How do you grip a surface that is oily in one spot and charged in the next? The site on our target, the lineage-specific thermal regulator protein, mixes aromatic rings, glycines that leave backbone exposed, and charged side chains, most of them positive. A binder has to cover the rings while giving the polar groups a reason to trade water for protein.

The target sequence is: MTVDPGPGSLVQGTLHMLILKTLTLEPLHGYGIGVRLEQISDGGCRVNGGSLFPALSRLERDGLIRGEWRVTENNRRAKYYHLTPQGRAQLKRETRQWEAQTTAIARILAATPGQV

The starting design is a 94-residue minibinder: SVKKKLKKTPLKLVDFVEEIEESDEDGDEEEEKAYEKRLEELAEKIENLKFDEDEGYLLVEEILYDAHLKRNSDWEKRAEKLADRFNELAEKLQ

Here is the predicted structure of the unmutated complex.
Amino acid sequence: MTVDPGPGSLVQGTLHMLILKTLTLEPLHGYGIGVRLEQISDGGCRVNGGSLFPALSRLERDGLIRGEWRVTENNRRAKYYHLTPQGRAQLKRETRQWEAQTTAIARILAATPGQV
Amino acid sequence: SVKKKLKKTPLKLVDFVEEIEESDEDGDEEEEKAYEKRLEELAEKIENLKFDEDEGYLLVEEILYDAHLKRNSDWEKRAEKLADRFNELAEKLQ
């Protein structure tokens, strides 16, 4: 018996796409990315650190983002992430796939018995 | 031995852990205990100098972010104190 994902749950595999999209706006460190996802989604995308930070590590290992250490306003170092050319290409591909998938799902959900 | 200075006198970080009382949030005892355990683990690593500077800053940022998600001022204060103590240690080792 599968329980529905709660509010703020993401479809598997969408977190990476959303992180990449966030970084098109500006470079951000992990905290900033998490806050920006929450802000843009008006609270609908709240990703805990145990999901967010491993995702950033994987994206960096895969060459889709690149880290740069900077000093923040709190005089502490934080790793700022930049979207690489490979990351931009991946984002475009995943966005198109997502759009195609959501369009197909919407057509199925709109189907009625007389419109076969 | 580039990181030899990491063996300075251990910091007393238990007080940061002890300042965590309870949260008025619904979510609640299990989540608070898990977060408290993460703080204790980080404090112990800092006290014993068991990870490098980059790894430490990533862990500190993760804890600061999770404290933000809880919207609990006690957790945020604890996370900031721990972050400041780690930053002080890291700067002394430069």

Every structure and binding effect described here is a computed prediction, not a measurement. The binder meets the target mainly through its second helix, with help from its third. Each step mutates the running best, initially the starting design, and is judged against it.

## Step 1: Tyrosine at 87

What happens with N87Y, on the binder's third helix?

Prediction: Binding improves. The asparagine hydrogen-bonded to the backbone of target N75 and rested against target R76. Tyrosine gives up the bond but stays against R76, and its broad ring may make a better partner for arginine. Elsewhere, binder L69 reaches target R46, while binder H68 lets go of target V35 and E38, and binder A83 leaves R76. N87Y joins the running best.

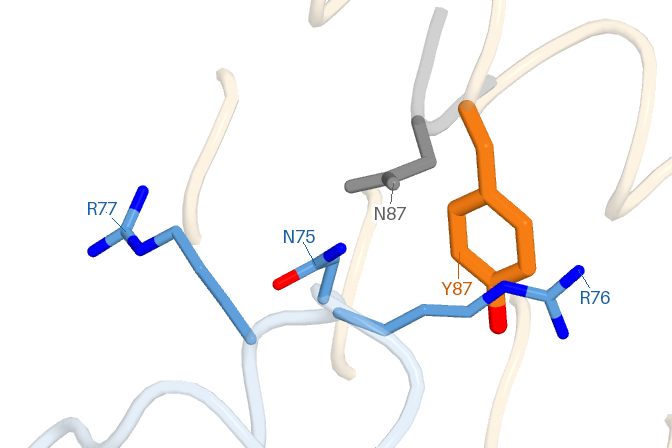
N87Y near target N75, R76 and R77, with the old side chain in gray, the new one in orange and target residues in blue. Each close-up shows one of several predicted models, with close polar atoms joined by dashes; the discussion ignores those that don't recur across predictions.

## Step 2: Positions 24 and 54

How does the binder respond to D24P in a loop together with D54E on the second helix?

Prediction: The pair impairs binding. Position 24 makes no lasting target contact either way. Binder D54 lay against target W69 and formed a salt bridge with target R77; the longer glutamate adds a hydrogen bond to W69 but loses the bridge. That may be a poor trade, though the proline could also be responsible.

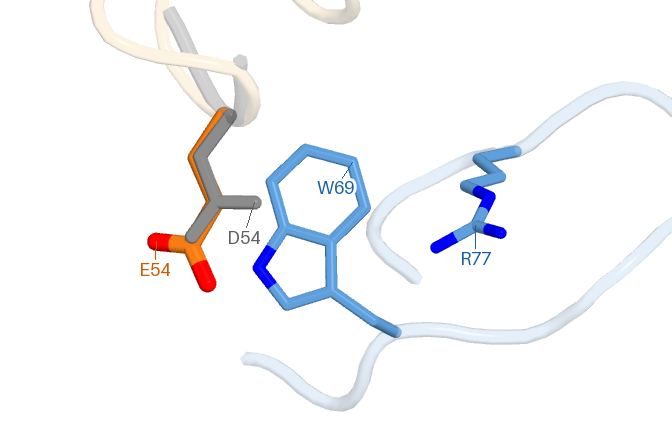
D54E beside target W69 and R77.

## Step 3: Positions 11 and 58

What if two binder leucines become charged, through L11K and L58E?

Prediction: Binding weakens. Loop position 11 has no stable contact before or after. Binder L58 nestled against target W69 and K79, and glutamate still touches W69 while forming a salt bridge with K79. A charge may suit the tryptophan less than leucine does, but the two mutations cannot be separated.

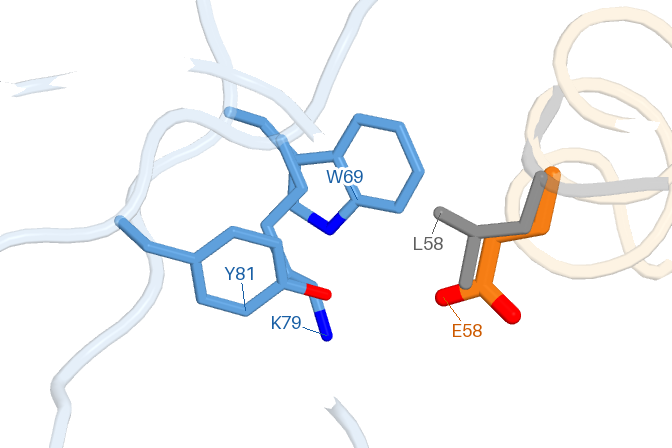
L58E with target W69, K79 and Y81.

## Step 4: Positions 65 and 70

What do Y65Q and K70R, both on the second helix, do together?

Prediction: They impair binding severely. Binder Y65 filled a niche lined by target Y31, G34, V47, N48, G49, L52 and F53. Glutamine keeps the hydrogen bond to the V47 backbone but no longer reaches N48, L52 or F53, and the binder moves. Position 70 stays clear of the target, so the missing ring is the likelier cause.

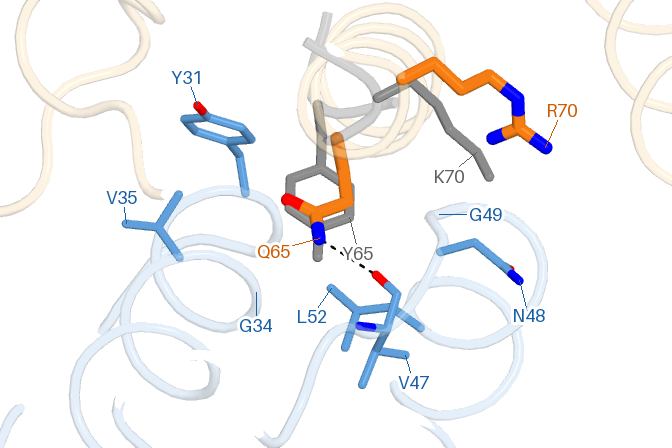
Y65Q and K70R, with target residues including Y31, G34, V47, G49 and L52.

## Step 5: Alanine at 62

What comes of trimming a second-helix glutamate with E62A?

Prediction: Binding suffers. Binder E62 lay across target G49 and F53, whereas alanine touches only F53. The lost reach or the lost charge could account for this.

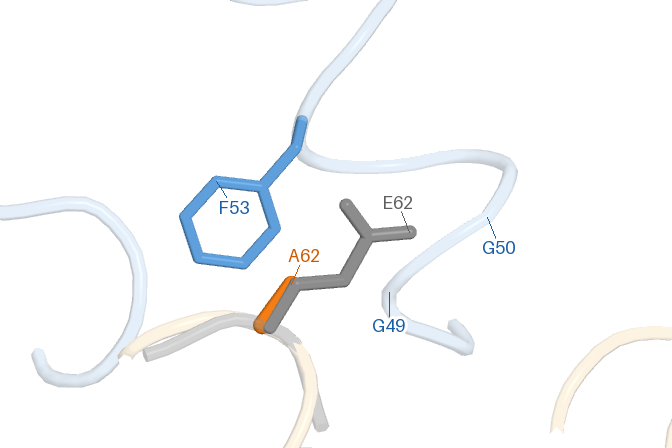
E62A near target G49, G50 and F53.

## Step 6: Methionine at 62

And how does E62M, long but uncharged, fare?

Prediction: This mutation also impairs binding. Methionine meets target G49 and F53 just as glutamate did, so the contacts do not explain the result. Taken with alanine, it suggests that glutamate's charge or polarity matters here.

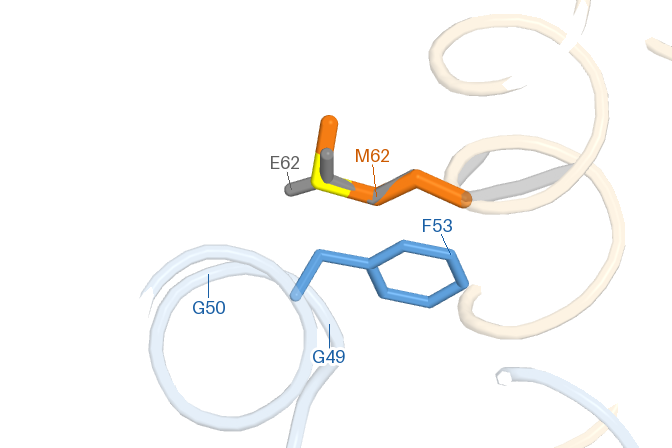
E62M near target G49, G50 and F53.

## Step 7: Positions 57 and 68

What follows from Y57F and H68W, two ring swaps on the second helix?

Prediction: Together they improve binding. Binder F57 sits against target W69 and R77, as the tyrosine did. Binder H68 touched only target Y31, but tryptophan extends across Y31, V35 and E38. The binder resettles, bringing its loop residue K12 to target E73. The larger ring is a plausible source of the gain, though neither mutation is tested alone. Both join N87Y in the running best.

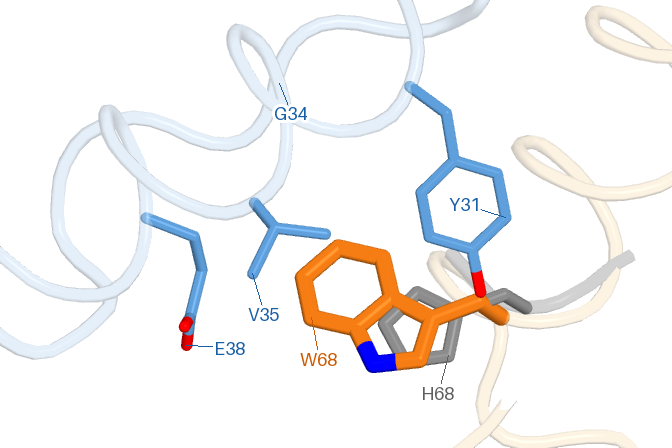
H68W with target Y31, G34, V35 and E38.

## Step 8: Positions 53 and 80

What is the effect of replacing two binder glutamates, with E53K and E80Q?

Prediction: Binding is essentially unchanged. Binder E53 formed a salt bridge with target R77, which lysine does not engage. Binder E80, paired with target R76 at the start, has no persistent contact by now, and neither does glutamine. Binder K12 also leaves target E73. The running best stands.

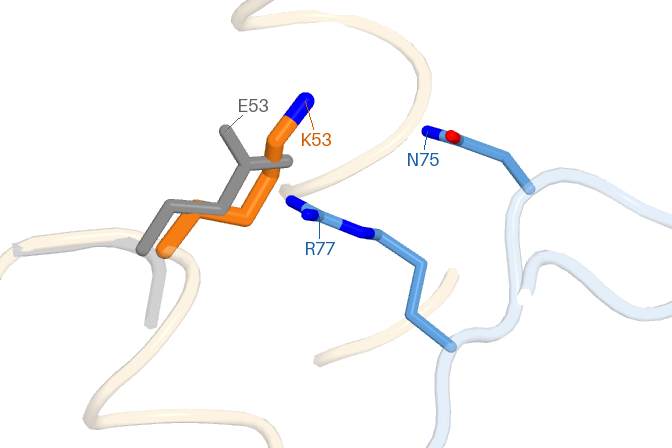
E53K near target N75 and R77.

## Step 9: Lysine at 53

What does E53K do by itself?

Prediction: Again, binding holds about level. The bridge from position 53 to target R77 goes, and binder L64 leaves target Y31, while binder Y87 gains a hydrogen bond to the R77 backbone. This bridge seems dispensable, perhaps because binder D54 still pairs with the same arginine. The mutation is not kept.

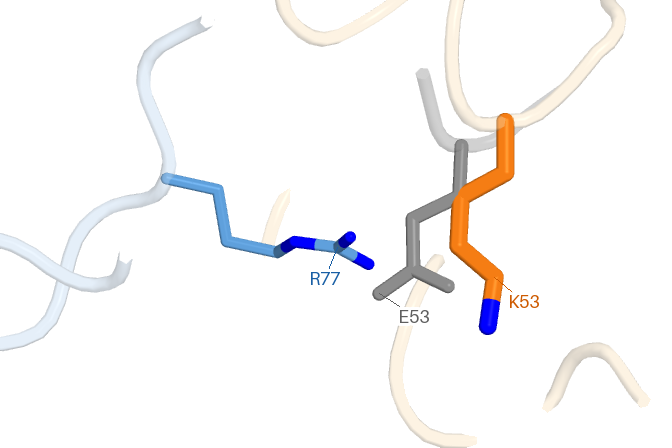
E53K beside target R77.

## Step 10: Positions 53 and 62

How do E53K and E62M behave in combination?

Prediction: Binding is far weaker. Lysine again leaves target R77, and methionine now touches target F53 but not G49. As the binder moves, its D54 also loses the bridge to R77, and its E61 no longer leans on target Y31. Removing both acids may unsettle neighboring contacts, so a mutation tolerated alone need not be harmless in company.

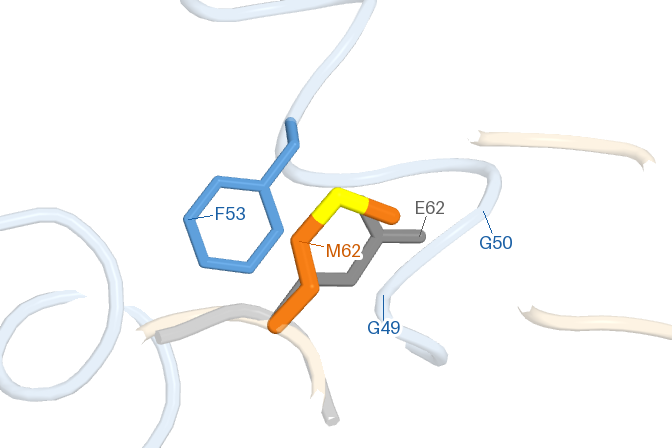
E62M, made alongside E53K, near target G49, G50 and F53.

## Step 11: Serine at 12

What happens when K12S shortens a side chain in a binder loop?

Prediction: The mutation impairs binding. Lysine touched target E73, serine has no lasting partner, and the binder sits differently. The same contact vanished at no evident cost in step 8, so its loss is an incomplete explanation.

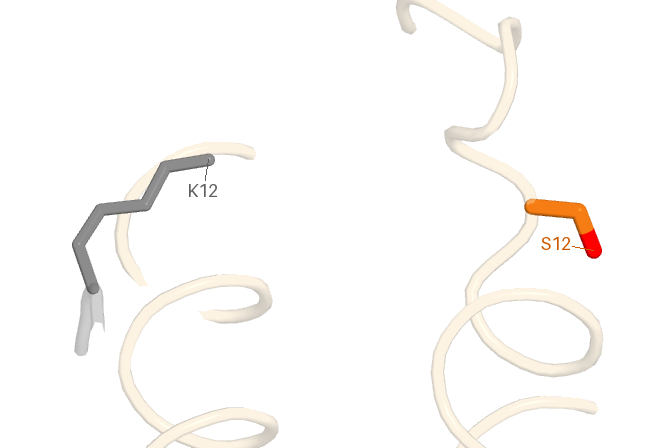
K12S, with the old binder laid onto the new pose and no target residue close enough to draw.

## Step 12: Methionine at 10

What about P10M, nearby in the binder's loop?

Prediction: Binding barely changes. Neither side chain engages the target, yet the binder repositions. Its Y35 and R38 reach target G50 and P54, respectively, while its K12 contact, its E53 salt bridge and its L69 backbone bond to target R46 disappear. Gains and losses may cancel, and the running best stays.

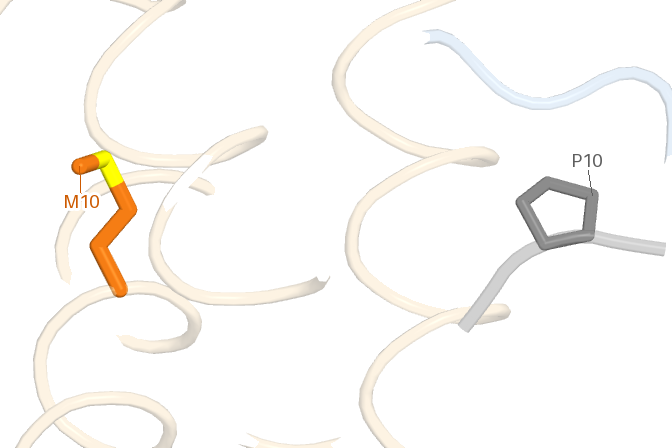
P10M, with the old binder laid onto the new pose and no target residue near enough to show.

## Step 13: Positions 66 and 69

How does the second helix take D66L with L69M?

Prediction: Binding falls sharply. Binder D66 hydrogen-bonded to the backbone of target G49; leucine cannot, and only grazes it. Methionine at 69 keeps the backbone bond to target R46 but loses leucine's contact with target N48. The binder shifts, pulling its E62 off G49 and its Y65 off N48. Depriving the target backbone of a polar partner is a likely cost, though D66L is not isolated.

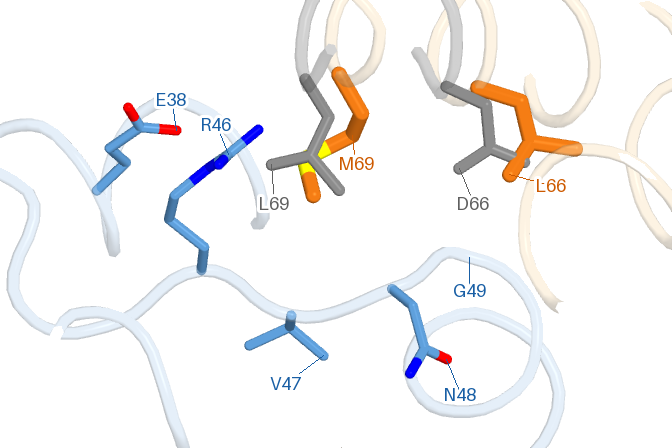
L69M and D66L with target E38, R46, V47, N48 and G49.

## Step 14: Methionine at 53

What does the nonpolar substitution E53M bring?

Prediction: It impairs binding. Like lysine, methionine abandons target R77, but here the binder moves and its D54 loses the bridge too. Since E53K alone was tolerated, the trouble may lie in leaving R77 without either acid.

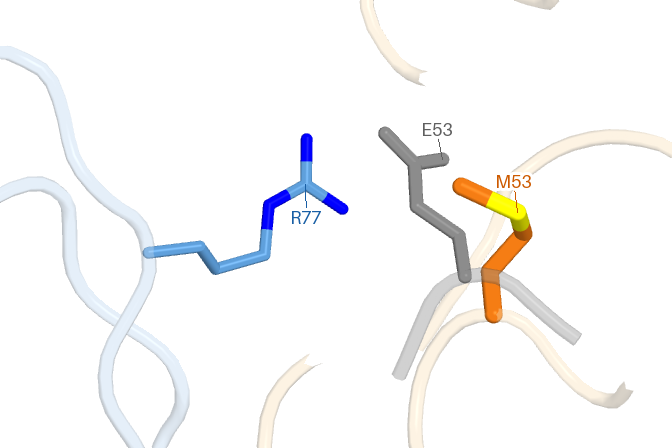
E53M beside target R77.

## Step 15: Positions 62 and 69

What results from two methionines, E62M and L69M?

Prediction: Weaker binding results. Binder M62 still meets target G49 and F53. Binder M69 keeps its backbone bond to target R46, but its packing moves from R46 and N48 to V47 and N48. The binder shifts and loses the bridge from its D54 to target R77. E62M was unfavorable alone on an earlier design, so L69M's share is unclear.

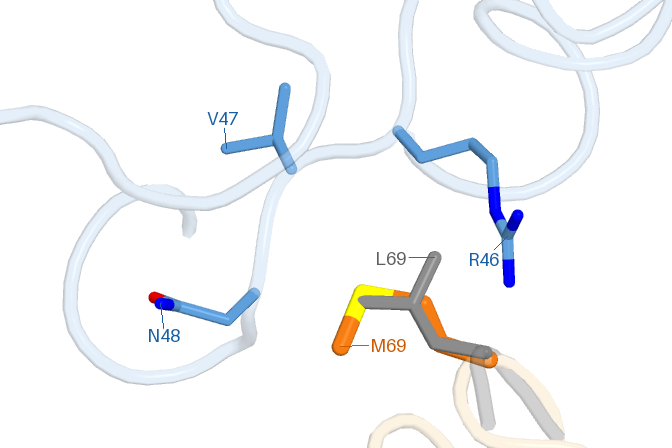
L69M with target R46, V47 and N48.

## Step 16: Positions 11 and 87

What do L11H in the loop and Y87E on the third helix do?

Prediction: Binding is impaired. Binder L11 now just brushes target H29, and histidine loses that touch. Glutamate at 87 stays against target R76 and adds a salt bridge, while the binder changes position. The result fits a preference for a ring beside R76, although L11H may contribute.

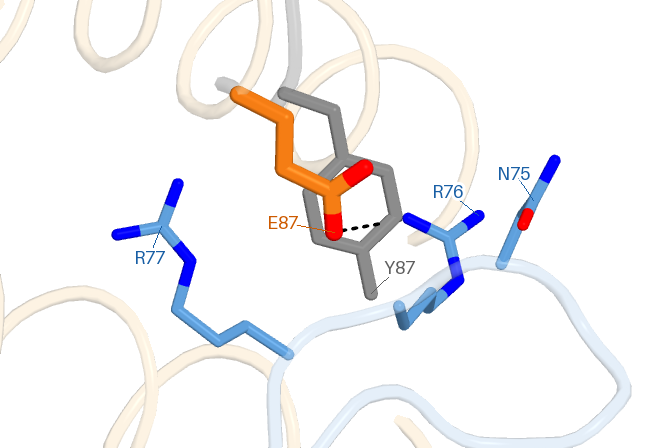
Y87E near target N75, R76 and R77.

## Step 17: Lysine at 61

How does the charge reversal E61K play out on the second helix?

Prediction: The swap impairs binding. Binder E61 hydrogen-bonded to target H29 and to the backbone of G30 and Y31. Lysine still lies against target Y31 and F53, but those bonds are gone and the binder moves. The spot probably needs a hydrogen-bond acceptor, a role lysine's side chain cannot fill.

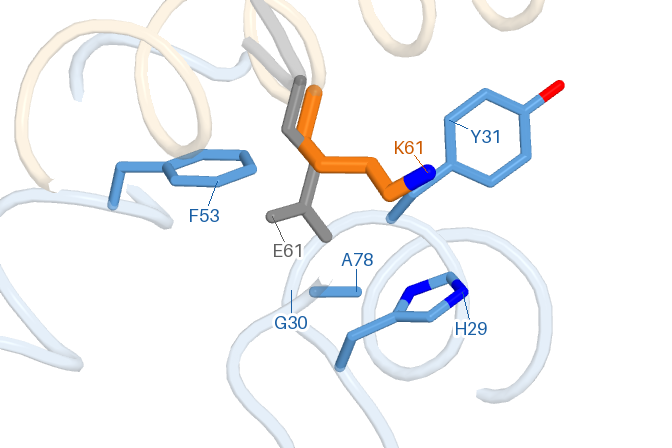
E61K with target H29, G30, Y31, F53 and A78.

## What the predictions favor

The best design overall comes from step 7 and carries N87Y, Y57F and H68W. It is predicted to bind better than the start, with a confidently modelled interface.

Its sequence is: SVKKKLKKTPLKLVDFVEEIEESDEDGDEEEEKAYEKRLEELAEKIENLKFDEDEGFLLVEEILYDAWLKRNSDWEKRAEKLADRFYELAEKLQ

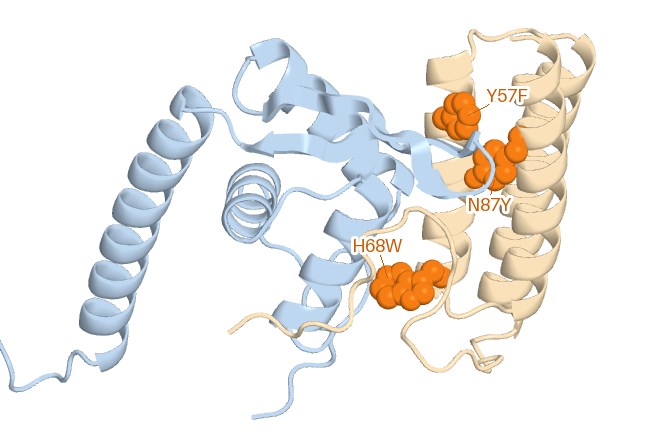
The final complex, with the target in pale blue, the binder in pale orange and side chains that differ from the start as orange spheres.

The predictions favor aromatic side chains at several binder positions: Y65 in the niche between target Y31 and F53, W68 across target Y31 and V35, F57 against target W69 and R77, and Y87 beside target R76. Binder L58 adds nonpolar cover for W69. Of these, only Y87 is supported by a mutation made alone.

Among the rings, the target appears to want well-placed acids. Binder E61 and D66 bond to exposed target backbone, E62 outperforms both nonpolar replacements, and D54 pairs with target R77. Binder E53 can become lysine, but not methionine, without a predicted cost, and loop residue K12 is preferred to serine.

The predictions argue against shrinking the ring at 65, reversing the charge at 61, or making the interface acids greasy. They also discourage trading a hydrophobic side chain for a salt bridge: at binder positions 58 and 87, each changed alongside a mutation at 11, the bridge forms and predicted binding still declines.